Scientist: One arginine catches my eye, the last of four in a row on a loop of methionyl-tRNA formyltransferase from an Actinomycetota species. It sits in a very basic patch, and a 91-residue minibinder is docked there. Here are the sequences.

Target: MGPFVYLGTPEEAVPPLQALHAAGHEIVLVVTRADARRRRHRPPEPSPVKVAAQELGLPVSHSLDDVLTCGARRGIVVAFGLIVPSHMLEAVPMVNLHFSRLPRWRGAAPVERAILAGDTETAVAVMEMEAGLDTGPIHAERPVTIDPRDTAESLRERLVAVGTELLIETIEGEMRTEPIRQEGEVIYAQKITADDRRIDWSATARAIDAQVRIGRAHTTFRGDRFLIWASEVLPIEVGEPGLLVKRDSKLLVGAGSGALELVEVQPASRPRMSAQAWWNGAQPEGSRLGS
Starting binder: MEELKKLAAELFNIKGFWRDPEGDWVAEVWFEAKGDDYEIKIELYEDDNGEPEVFVKVLNNGELIAVFDSDNRDPFDVLRAVKAYVERLKQ

Backbone model:
């Protein structure tokens, strides 16, 4: 199958790179984003993929055009973020590790959208790349259960672990089965927007909890921005949407149906804190979030 | 230091700063622009001579998109540059 070029940038793209190298596959180039300054008094920091590539002794480039001259026969793309032009895919055919059961959740945010939709199962796929957005045929797929308590982060970690195994198996099987065209209803995973994270307390507790689980869900408290970082769904009713009430030692907020227990929050101009620490300080019982 | 905190509070509508474990004054400001979420992380500290300094990160959906610092710059001007940058994001 090789030699390979590997395209990836964030932490989630590190395990597949490490696994390919550990399995003895030849990686002639790793392409990733340029270094970026992240801390005061420190030089620009490499991407997580660059760090991993350097630790493995692999060559790194910050220019996508180097794919055409590196001598790779195929490319492996994980969470890379840039469009690979058609002429490059023609010269160096590539596979992408995608985190959904395609064609459901083509696009930018498959993990988050699966959680928001209330899906109980998703998948990892090794997809042959084409010019269209996640339109290519599937070399291999493996289902992954979505735990009701998964955050986007925890689900992504599990998808990466399962996807890494699947990718190695697929490469070592030399893609012996013809890839299969995607069939079924196409549903796009649009980029997550501020509206997706803004809490409407008239929604069900389950829908609001899904927003919390994708991260950075927000509302207002006493007129200021208020983030909810962790919550639990309770199948009880505690009054009007947004009403804060303490019941049975639980710090609750009412939804349109059900209630949420608040676990970790972030009031305006304060660091993240346990809901209990916030409650003790703000004494918010009887107030309404979202007002 | 107090004047620098006051300017930051005025520019970004900050209600207060807290101390991190390093002893820096920090604030986090969340805003929305063009349907997207952004965060500004502000660190205010003193250099070896006791002079106020600033370091700012701007994030879009958790990803770092810009850095501003007062290395060889007036920290008040850095804060104004961050404000101008934020206003351009809202365009």
């Amino acid at each position: 199958m090789g030699p390979f070029v590997y395209l990836g940038t964030p932490e989630e793209a590190v395990p597949p790179l490490q696994a390919l190298h550990a399995a003895g596959h030849e990686i002639v180039l790793v392409v990733t984003r340029a270094d970026a300054r992240r801390r005061r008094h420190r030089p620009p920091e490499p991407s997580p993929v660059k760090v991993a590539a350097q630790e493995l002794g692999l060559p790194v480039s910050h220019s996508l055009d180097d794919v055409l001259t590196c001598g790779a026969r195929r490319g492996i793309v994980v969470a890379f973020g840039l469009i690979v032009p058609s002429h490059m895919l023609e010269a160096v055919p590539m596979v992408n590790l995608h985190f959904s059961r395609l064609p459901r959740w083509r696009g930018a945010a498959p993990v988050e959208r699966a959680i928001l939709a209330g899906d109980t199962e998703t998948a990892v796929a090794v997809m042959e790349m084409e010019a269209g957005l996640d339109t290519g045929p599937i070399h291999a797929e493996r289902p992954v259960t979505i735990d009701p308590r998964d955050t986007a982060e925890s689900l992504r970690e599990r998808l990466v672990a399962v996807g890494t195994e699947l990718l190695i198996e697929t490469i070592e099987g030399e893609m012996r089965t013809e890839p299969i065209r995607q069939e079924g209803e196409v549903i796009y995973a649009q980029k997550i927007t501020a509206d997706d994270r803004r809490i409407d307390w008239s929604a069900t507790a389950r829908a609001i909890d899904a927003q919390v689980r994708i991260g950075r869900a927000h509302t207002t408290f006493r007129g200021d921005r208020f983030l909810i970082w962790a919550s639990e769904v309770l199948p009880i009713e505690v009054g009007e949407p947004g009403l804060l009430v303490k019941r049975d030692s639980k710090l609750l907020v009412g939804a349109g149906s059900g209630a949420l227990e608040l676990v970790e929050v972030q009031p305006a101009s304060r660091p993240r804190m346990s809901a209990q620490a916030w409650w003790n300080g703000a004494q918010p019982e009887g107030s309404r979030l979202g007002s | 230091m107090e004047e620098l905190k006051k300017l930051a509070a005025e520019l970004f509508n900050i209600k207060g700063f807290w101390r991190d474990p390093e002893g820096d004054w920090v604030a986090e400001v969340w805003f929305e622009a063009k349907g997207d979420d952004y965060e500004i992380k502000i660190e205010l500290y003193e250099d070896d001579n006791g002079e106020p300094e600033v370091f700012v990160k701007v994030l879009n959906n958790g990803e770092l998109i810009a850095v501003f610092d007062s290395d060889n710059r007036d920290p008040f001007d850095v804060l104004r540059a961050v404000k101008a940058y934020v206003e351009r994001l809202k365009q």

Colleague: That residue is the target's Arg40. In the starting model, the binder's Asp24 and Glu43 form salt bridges with it, and Tyr45 and Phe55 pack against it. Every structure and every verdict we discuss is computed; nothing has been measured.

Scientist: The starting design is the first reference, then. Take E32P/D36Y/E43A. Glu32, on a strand, packs on the target's Ala194 and bridges Arg198, though it lies near Asp195. Loop residue Asp36 bridges Lys191, and strand residue Glu43 bridges Arg40. How does the variant do?

Colleague: It is strongly disfavored by the calculation, so the reference stays. The model finds no dependable placement for the new side chains. A likely reason is charge: all three replacements remove an acid that faces a basic residue.

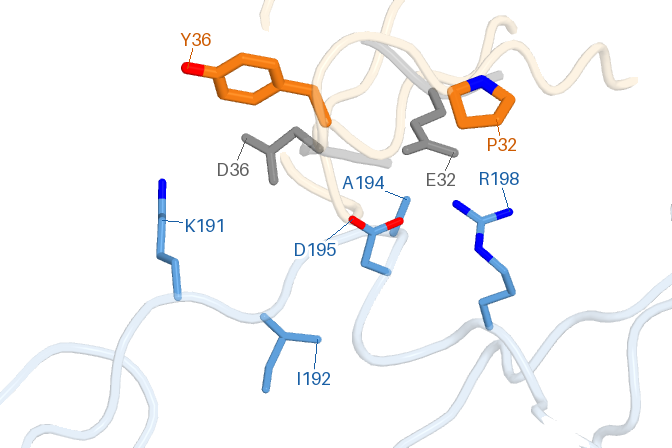
Close-up of E32P and D36Y, with old side chains gray, new ones orange, and the target's Lys191, Ile192, Ala194, Asp195 and Arg198 blue. In every panel, a dashed line is a polar contact in that particular model; the text follows the consensus of the predictions, so the two can differ.

Scientist: Next is W18F/N61E/D71E. Trp18, on the first strand, packs on Ser269, Arg270 and Pro271. In loops, Asn61 makes a backbone hydrogen bond to Arg216, and Asp71 bridges Arg37.

Colleague: This one is predicted to weaken binding, and the reference is unchanged. Phe18 keeps Arg270 and Pro271 but loses Ser269, and Glu71 hardly reaches Arg37. Glu61 gains bridges to Arg197 and Arg216, while the binder's Asp37 loses its own bridge to Arg197. Perhaps the two acids compete for that arginine.

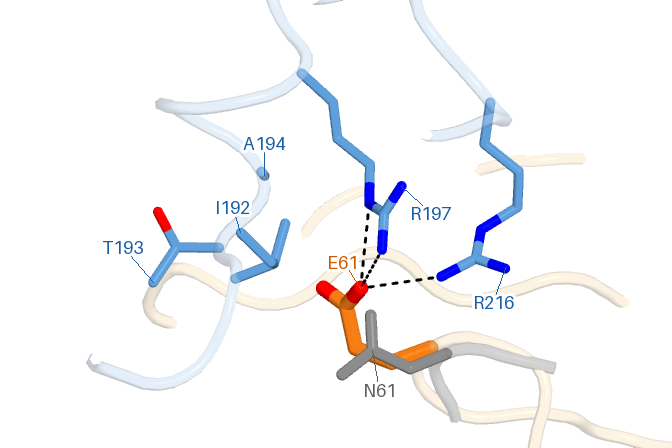
Close-up of N61E, with the target's Ile192, Thr193, Ala194, Arg197 and Arg216.

Scientist: Now G35D/D37L/L64V. Gly35 offers only a backbone-to-backbone hydrogen bond with Ala194. Asp37 packs on Ala194 and bridges Arg197 and Arg225. Leu64 packs on Arg38.

Colleague: The calculation favors it plainly, and it becomes the reference. Asp35 bridges Lys191, but neighboring Asp36 gives up its bridge there. Leu37 trades its predecessor's salt bridges for packing on His218 and Arg225, and Val64 still packs on Arg38. Elsewhere, Glu28 gains contacts with Ser269 and Pro271. The contacts don't show which replacement matters most.

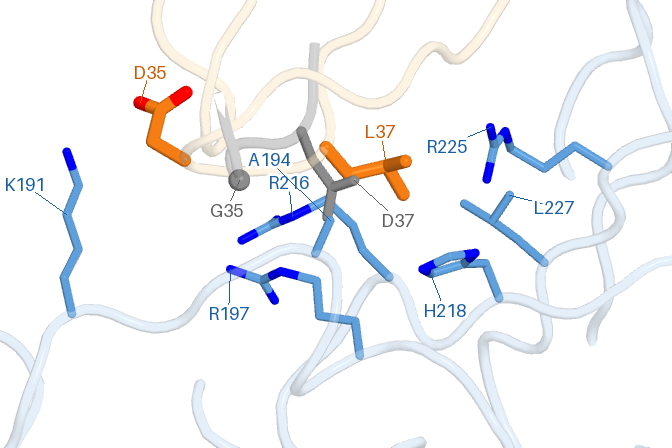
Close-up of D37L and G35D, with the target's Lys191, Ala194, Arg197, Arg216, His218, Arg225 and Leu227.

Scientist: From that new reference comes K57Y/E63Y/D69W, all on strands. The Lys57 side chain hydrogen-bonds to the backbone of Arg38 and packs on that residue. Glu63 bridges Arg33, and Asp69 bridges Arg37.

Colleague: Binding is predicted to weaken greatly, so nothing carries forward. None of the three aromatic side chains settles into a trustworthy position. Losing two negative charges opposite arginines probably hurts, though the effects can't be separated.

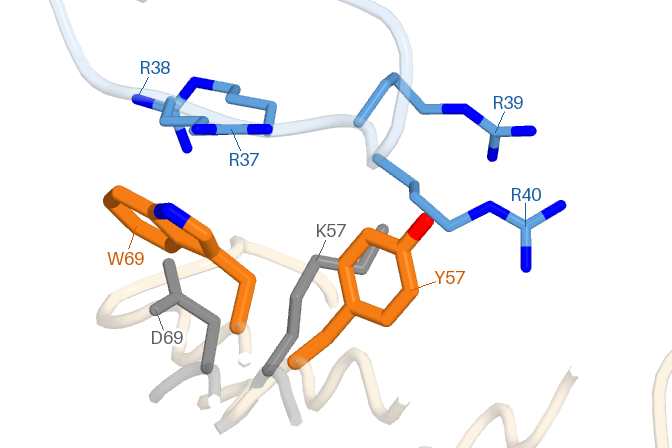
Close-up of K57Y and D69W, with the target's Arg37, Arg38, Arg39 and Arg40.

Scientist: What about E39L/E43Y/N61S? Glu39 only grazes Gln266, and Glu43 bridges Arg40. Asn61 now hydrogen-bonds to both Arg197 and Arg216 and packs on Arg216.

Colleague: The calculation disfavors this variant, and the reference holds. Leu39 and Tyr43 make no lasting contact with the target, and Ser61 keeps only the hydrogen bond to Arg216. Tyrosine has no negative charge to offer Arg40, which may account for part of the loss.

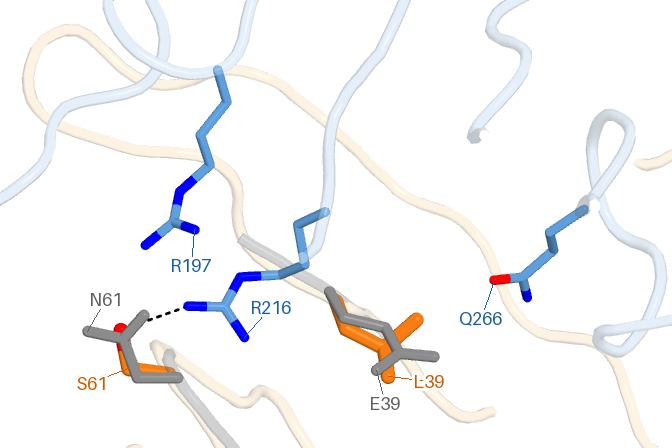
Close-up of N61S and E39L, with the target's Arg197, Arg216 and Gln266.

Scientist: Then F31Y/F55I/G62R. Phe31 makes slight contact with Arg225, and Phe55 packs on Arg39 and Arg40. Gly62, in a loop, is just within reach of Arg38.

Colleague: That is a large predicted loss, and the reference survives. The replaced residues have no reliable modelled pose. One plausible problem is Arg62, which brings a positive charge toward a target surface already crowded with them.

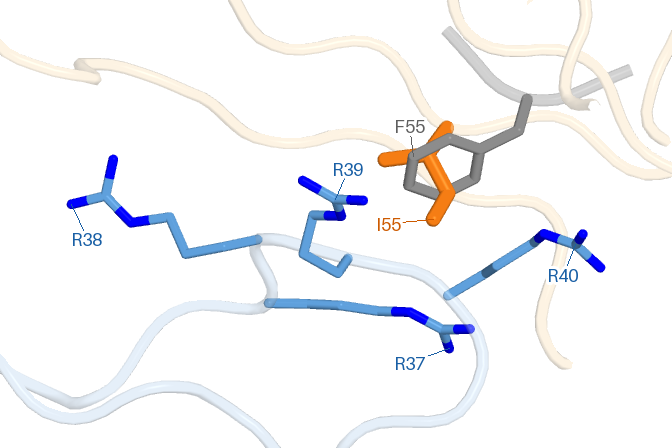
Close-up of F55I, with the target's Arg37, Arg38, Arg39 and Arg40.

Scientist: Consider E32I/L37V/E63R. Glu32 still packs on Ala194 and bridges Arg198 beside Asp195. Leu37 packs on His218 and Arg225, and Glu63 bridges Arg33.

Colleague: Strongly disfavored again, with no change of reference. The prediction leaves the interface uncertain at all three positions. E63R reverses the charge facing Arg33, turning attraction into likely repulsion, but the trio doesn't reveal how much each replacement costs.

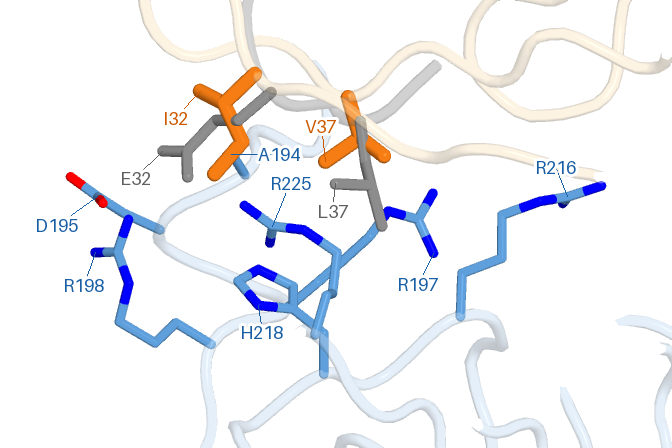
Close-up of E32I and L37V, with the target's Ala194, Asp195, Arg197, Arg198, Arg216, His218 and Arg225.

Scientist: And I14L/F55W/V67Q? Ile14 lightly contacts Ser269, Phe55 packs on Arg39 and Arg40, and Val67 packs on Arg37.

Colleague: It is predicted to weaken binding by a wide margin, so the reference remains. There is no confident arrangement to read contacts from. Tryptophan is bulkier than phenylalanine and may not fit at 55, but that is only a guess.

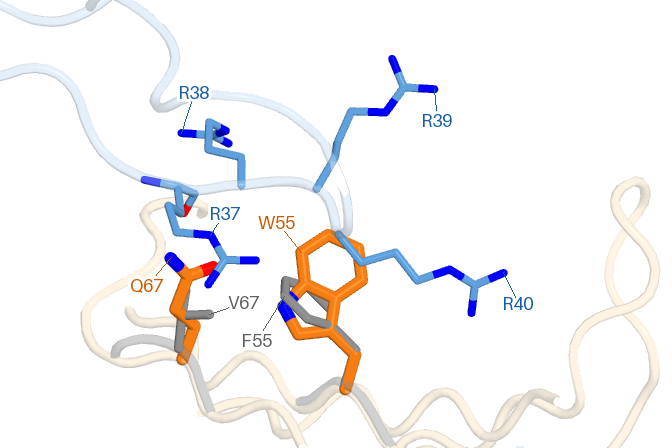
Close-up of F55W and V67Q, with the variant laid onto the earlier design's pose and the target's Arg37, Arg38, Arg39 and Arg40 drawn.

Scientist: Now W18F/E28I/W30F, which brings back an earlier replacement at 18. In the reference, Trp18 packs on Pro271. Glu28 hydrogen-bonds to Gln266, pairs by backbone with Ser269 and packs on Pro271. Trp30 packs on Arg216, Leu227, Trp229 and Gln266, and hydrogen-bonds to Gln266.

Colleague: This variant is favored by the calculation, clearly so, and it takes over as the reference. Phe18 packs on Arg270 as well as Pro271. Ile28 keeps the backbone pairing and the Pro271 contact. Phe30 leaves Trp229 but holds Arg216, Leu227 and Gln266, and adds a backbone hydrogen bond to Arg225. Glu32 also gains a bridge to Arg225, and Asp36 one to Arg216. Nonpolar Ile28 probably suits Pro271, though the credit belongs to the set.

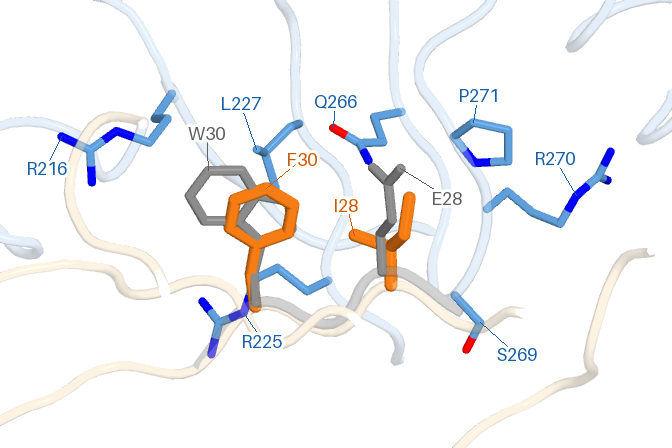
Close-up of W30F and E28I, with the target's Arg216, Arg225, Leu227, Gln266, Ser269, Arg270 and Pro271.

Scientist: With that as the reference, try E32D/N61E/R73E. Glu32 packs on Ala194 and bridges Arg198 and Arg225. Asn61 hydrogen-bonds to Arg216 and packs on it. Arg73, in a loop, has no stable contact.

Colleague: Binding is predicted to weaken, and the reference stands. Asp32 keeps Ala194 and Arg225 but loses Arg198, plausibly because its side chain is shorter. Glu61 exchanges Arg216 for a bridge to Arg197, Glu73 still contacts nothing steadily, and Asp35 loses its bridge to Lys191.

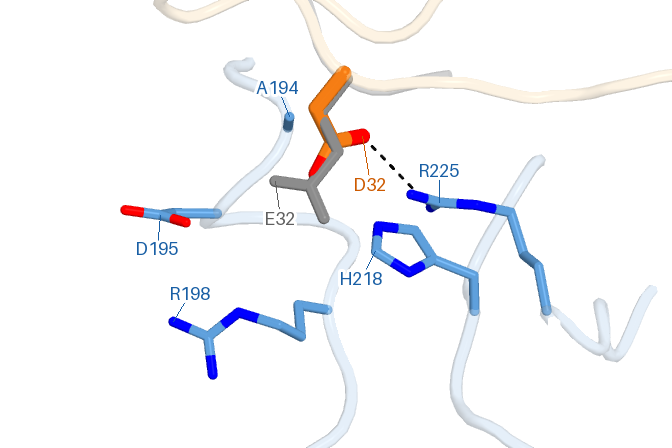
Close-up of E32D, with the target's Ala194, Asp195, Arg198, His218 and Arg225.

Scientist: F18W/I28K/K57F restores tryptophan at 18. Phe18 packs on Arg270 and Pro271, Ile28 pairs by backbone with Ser269 and packs on Pro271, and Lys57 bonds to the backbone of Arg38 and packs there.

Colleague: The calculation disfavors it heavily, so it is set aside. Trp18 makes the same contacts as Phe18, and Phe57 even spreads over Arg37, Arg38 and Arg39. Lys28 keeps the backbone pairing but loses Pro271, perhaps because a charged side chain suits that nonpolar neighbor poorly. The listed contacts seem too little changed to explain so large a drop.

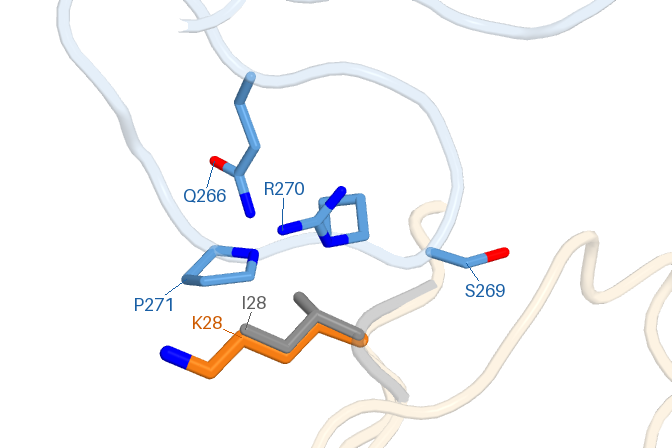
Close-up of I28K, with the target's Gln266, Ser269, Arg270 and Pro271.

Scientist: What happens with I14V/F30L/Y45F? Ile14 grazes Ser269. Phe30 packs on Arg216, Leu227 and Gln266, with a backbone hydrogen bond to Arg225. Tyr45 packs on Arg40.

Colleague: A steep predicted loss; the reference is kept. Val14 and Phe45 contact the target much as before. Leu30 retains only Leu227, and Asp36 loses its bridge to Arg216. Leucine lacks the broad aromatic face of phenylalanine, which may explain the thinner contact at 30.

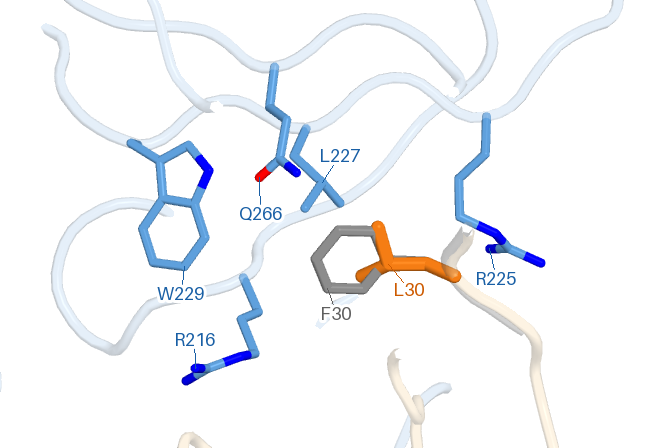
Close-up of F30L, with the target's Arg216, Arg225, Leu227, Trp229 and Gln266.

Scientist: D35G/L37E/K57S returns glycine to 35 and an acid to 37. Asp35 bridges Lys191. Leu37 packs on Ala194, His218 and Arg225, with a backbone hydrogen bond to Arg216. Lys57 still holds Arg38.

Colleague: It is predicted to weaken binding severely, leaving the reference in place. The model can't position the changed residues with confidence. Glycine has no charge to offer Lys191, a likely contributor among three simultaneous changes.

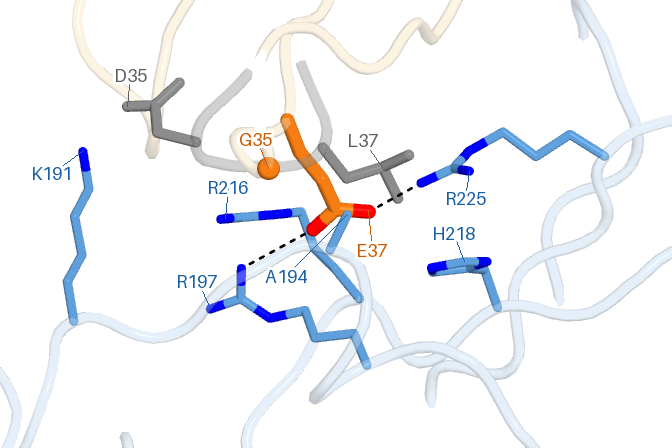
Close-up of L37E and D35G, with the target's Lys191, Ala194, Arg197, Arg216, His218 and Arg225.

Scientist: And F18L/F30M/E32Q? Phe18 packs on Arg270 and Pro271, Phe30 on Arg216, Leu227 and Gln266, and Glu32 bridges Arg198 and Arg225.

Colleague: Far less favorable than the reference by calculation, and not adopted. The new contacts can't be read reliably. Neutral glutamine can't form the salt bridges glutamate makes, which may be part of the cost.

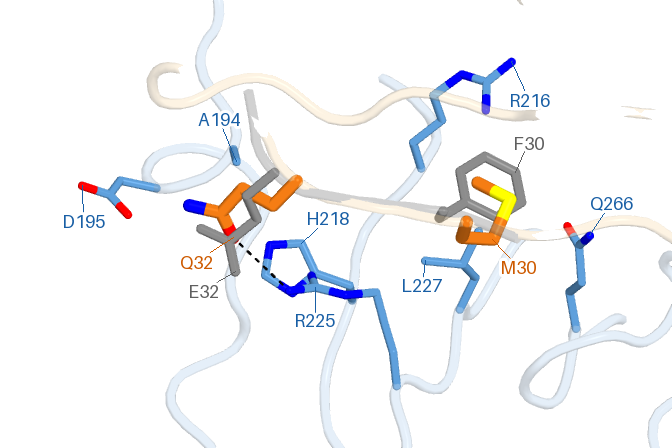
Close-up of F30M and E32Q, with the target's Ala194, Asp195, Arg216, His218, Arg225, Leu227 and Gln266.

Scientist: So which design ends up best?

Colleague: The one carrying G35D/D37L/L64V and W18F/E28I/W30F together. It is predicted to bind far more strongly than the starting design, with a confidently modelled interface.

Final design: MEELKKLAAELFNIKGFFRDPEGDWVAIVFFEAKDDLYEIKIELYEDDNGEPEVFVKVLNNGEVIAVFDSDNRDPFDVLRAVKAYVERLKQ

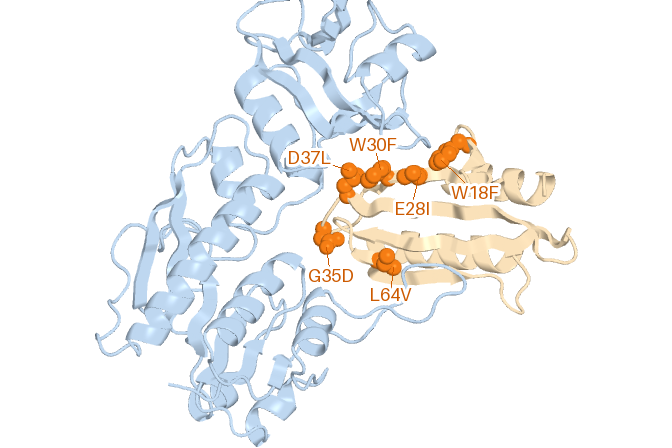
The whole final complex, with the target pale blue, the binder pale orange, and side chains that differ from the start shown as orange spheres.

Scientist: What does this target want from a binder?

Colleague: The predictions favor acids facing its arginines and lysine: Asp24 and Glu43 at Arg40, Asp69 at Arg37, Glu32 at Arg198 and Arg225, and Asp35 at Lys191. At 32, proline, isoleucine, aspartate and glutamine all appear in losing variants, so both charge and length may matter.

Scientist: But more acid isn't always better?

Colleague: No. Glu61 gains salt bridges in two variants, and both lose; Asn61 is the safer choice. At 37, leucine is favored over the original aspartate, while valine and glutamate occur in losing sets. The predictions also favor nonpolar Ile28 against Pro271 and Phe30 across Arg216, Leu227 and Gln266. Phe55 is best left alone, as is Lys57, whose side chain holds the backbone of Arg38. Phe18 is less certain, since it appears in both a losing and a winning set.

Scientist: And what should be avoided?

Colleague: Removing acids that already face basic residues, adding positive charge near the arginine loop, or putting lysine at 28. Most of these lessons come from grouped replacements, so each is a lead to test singly.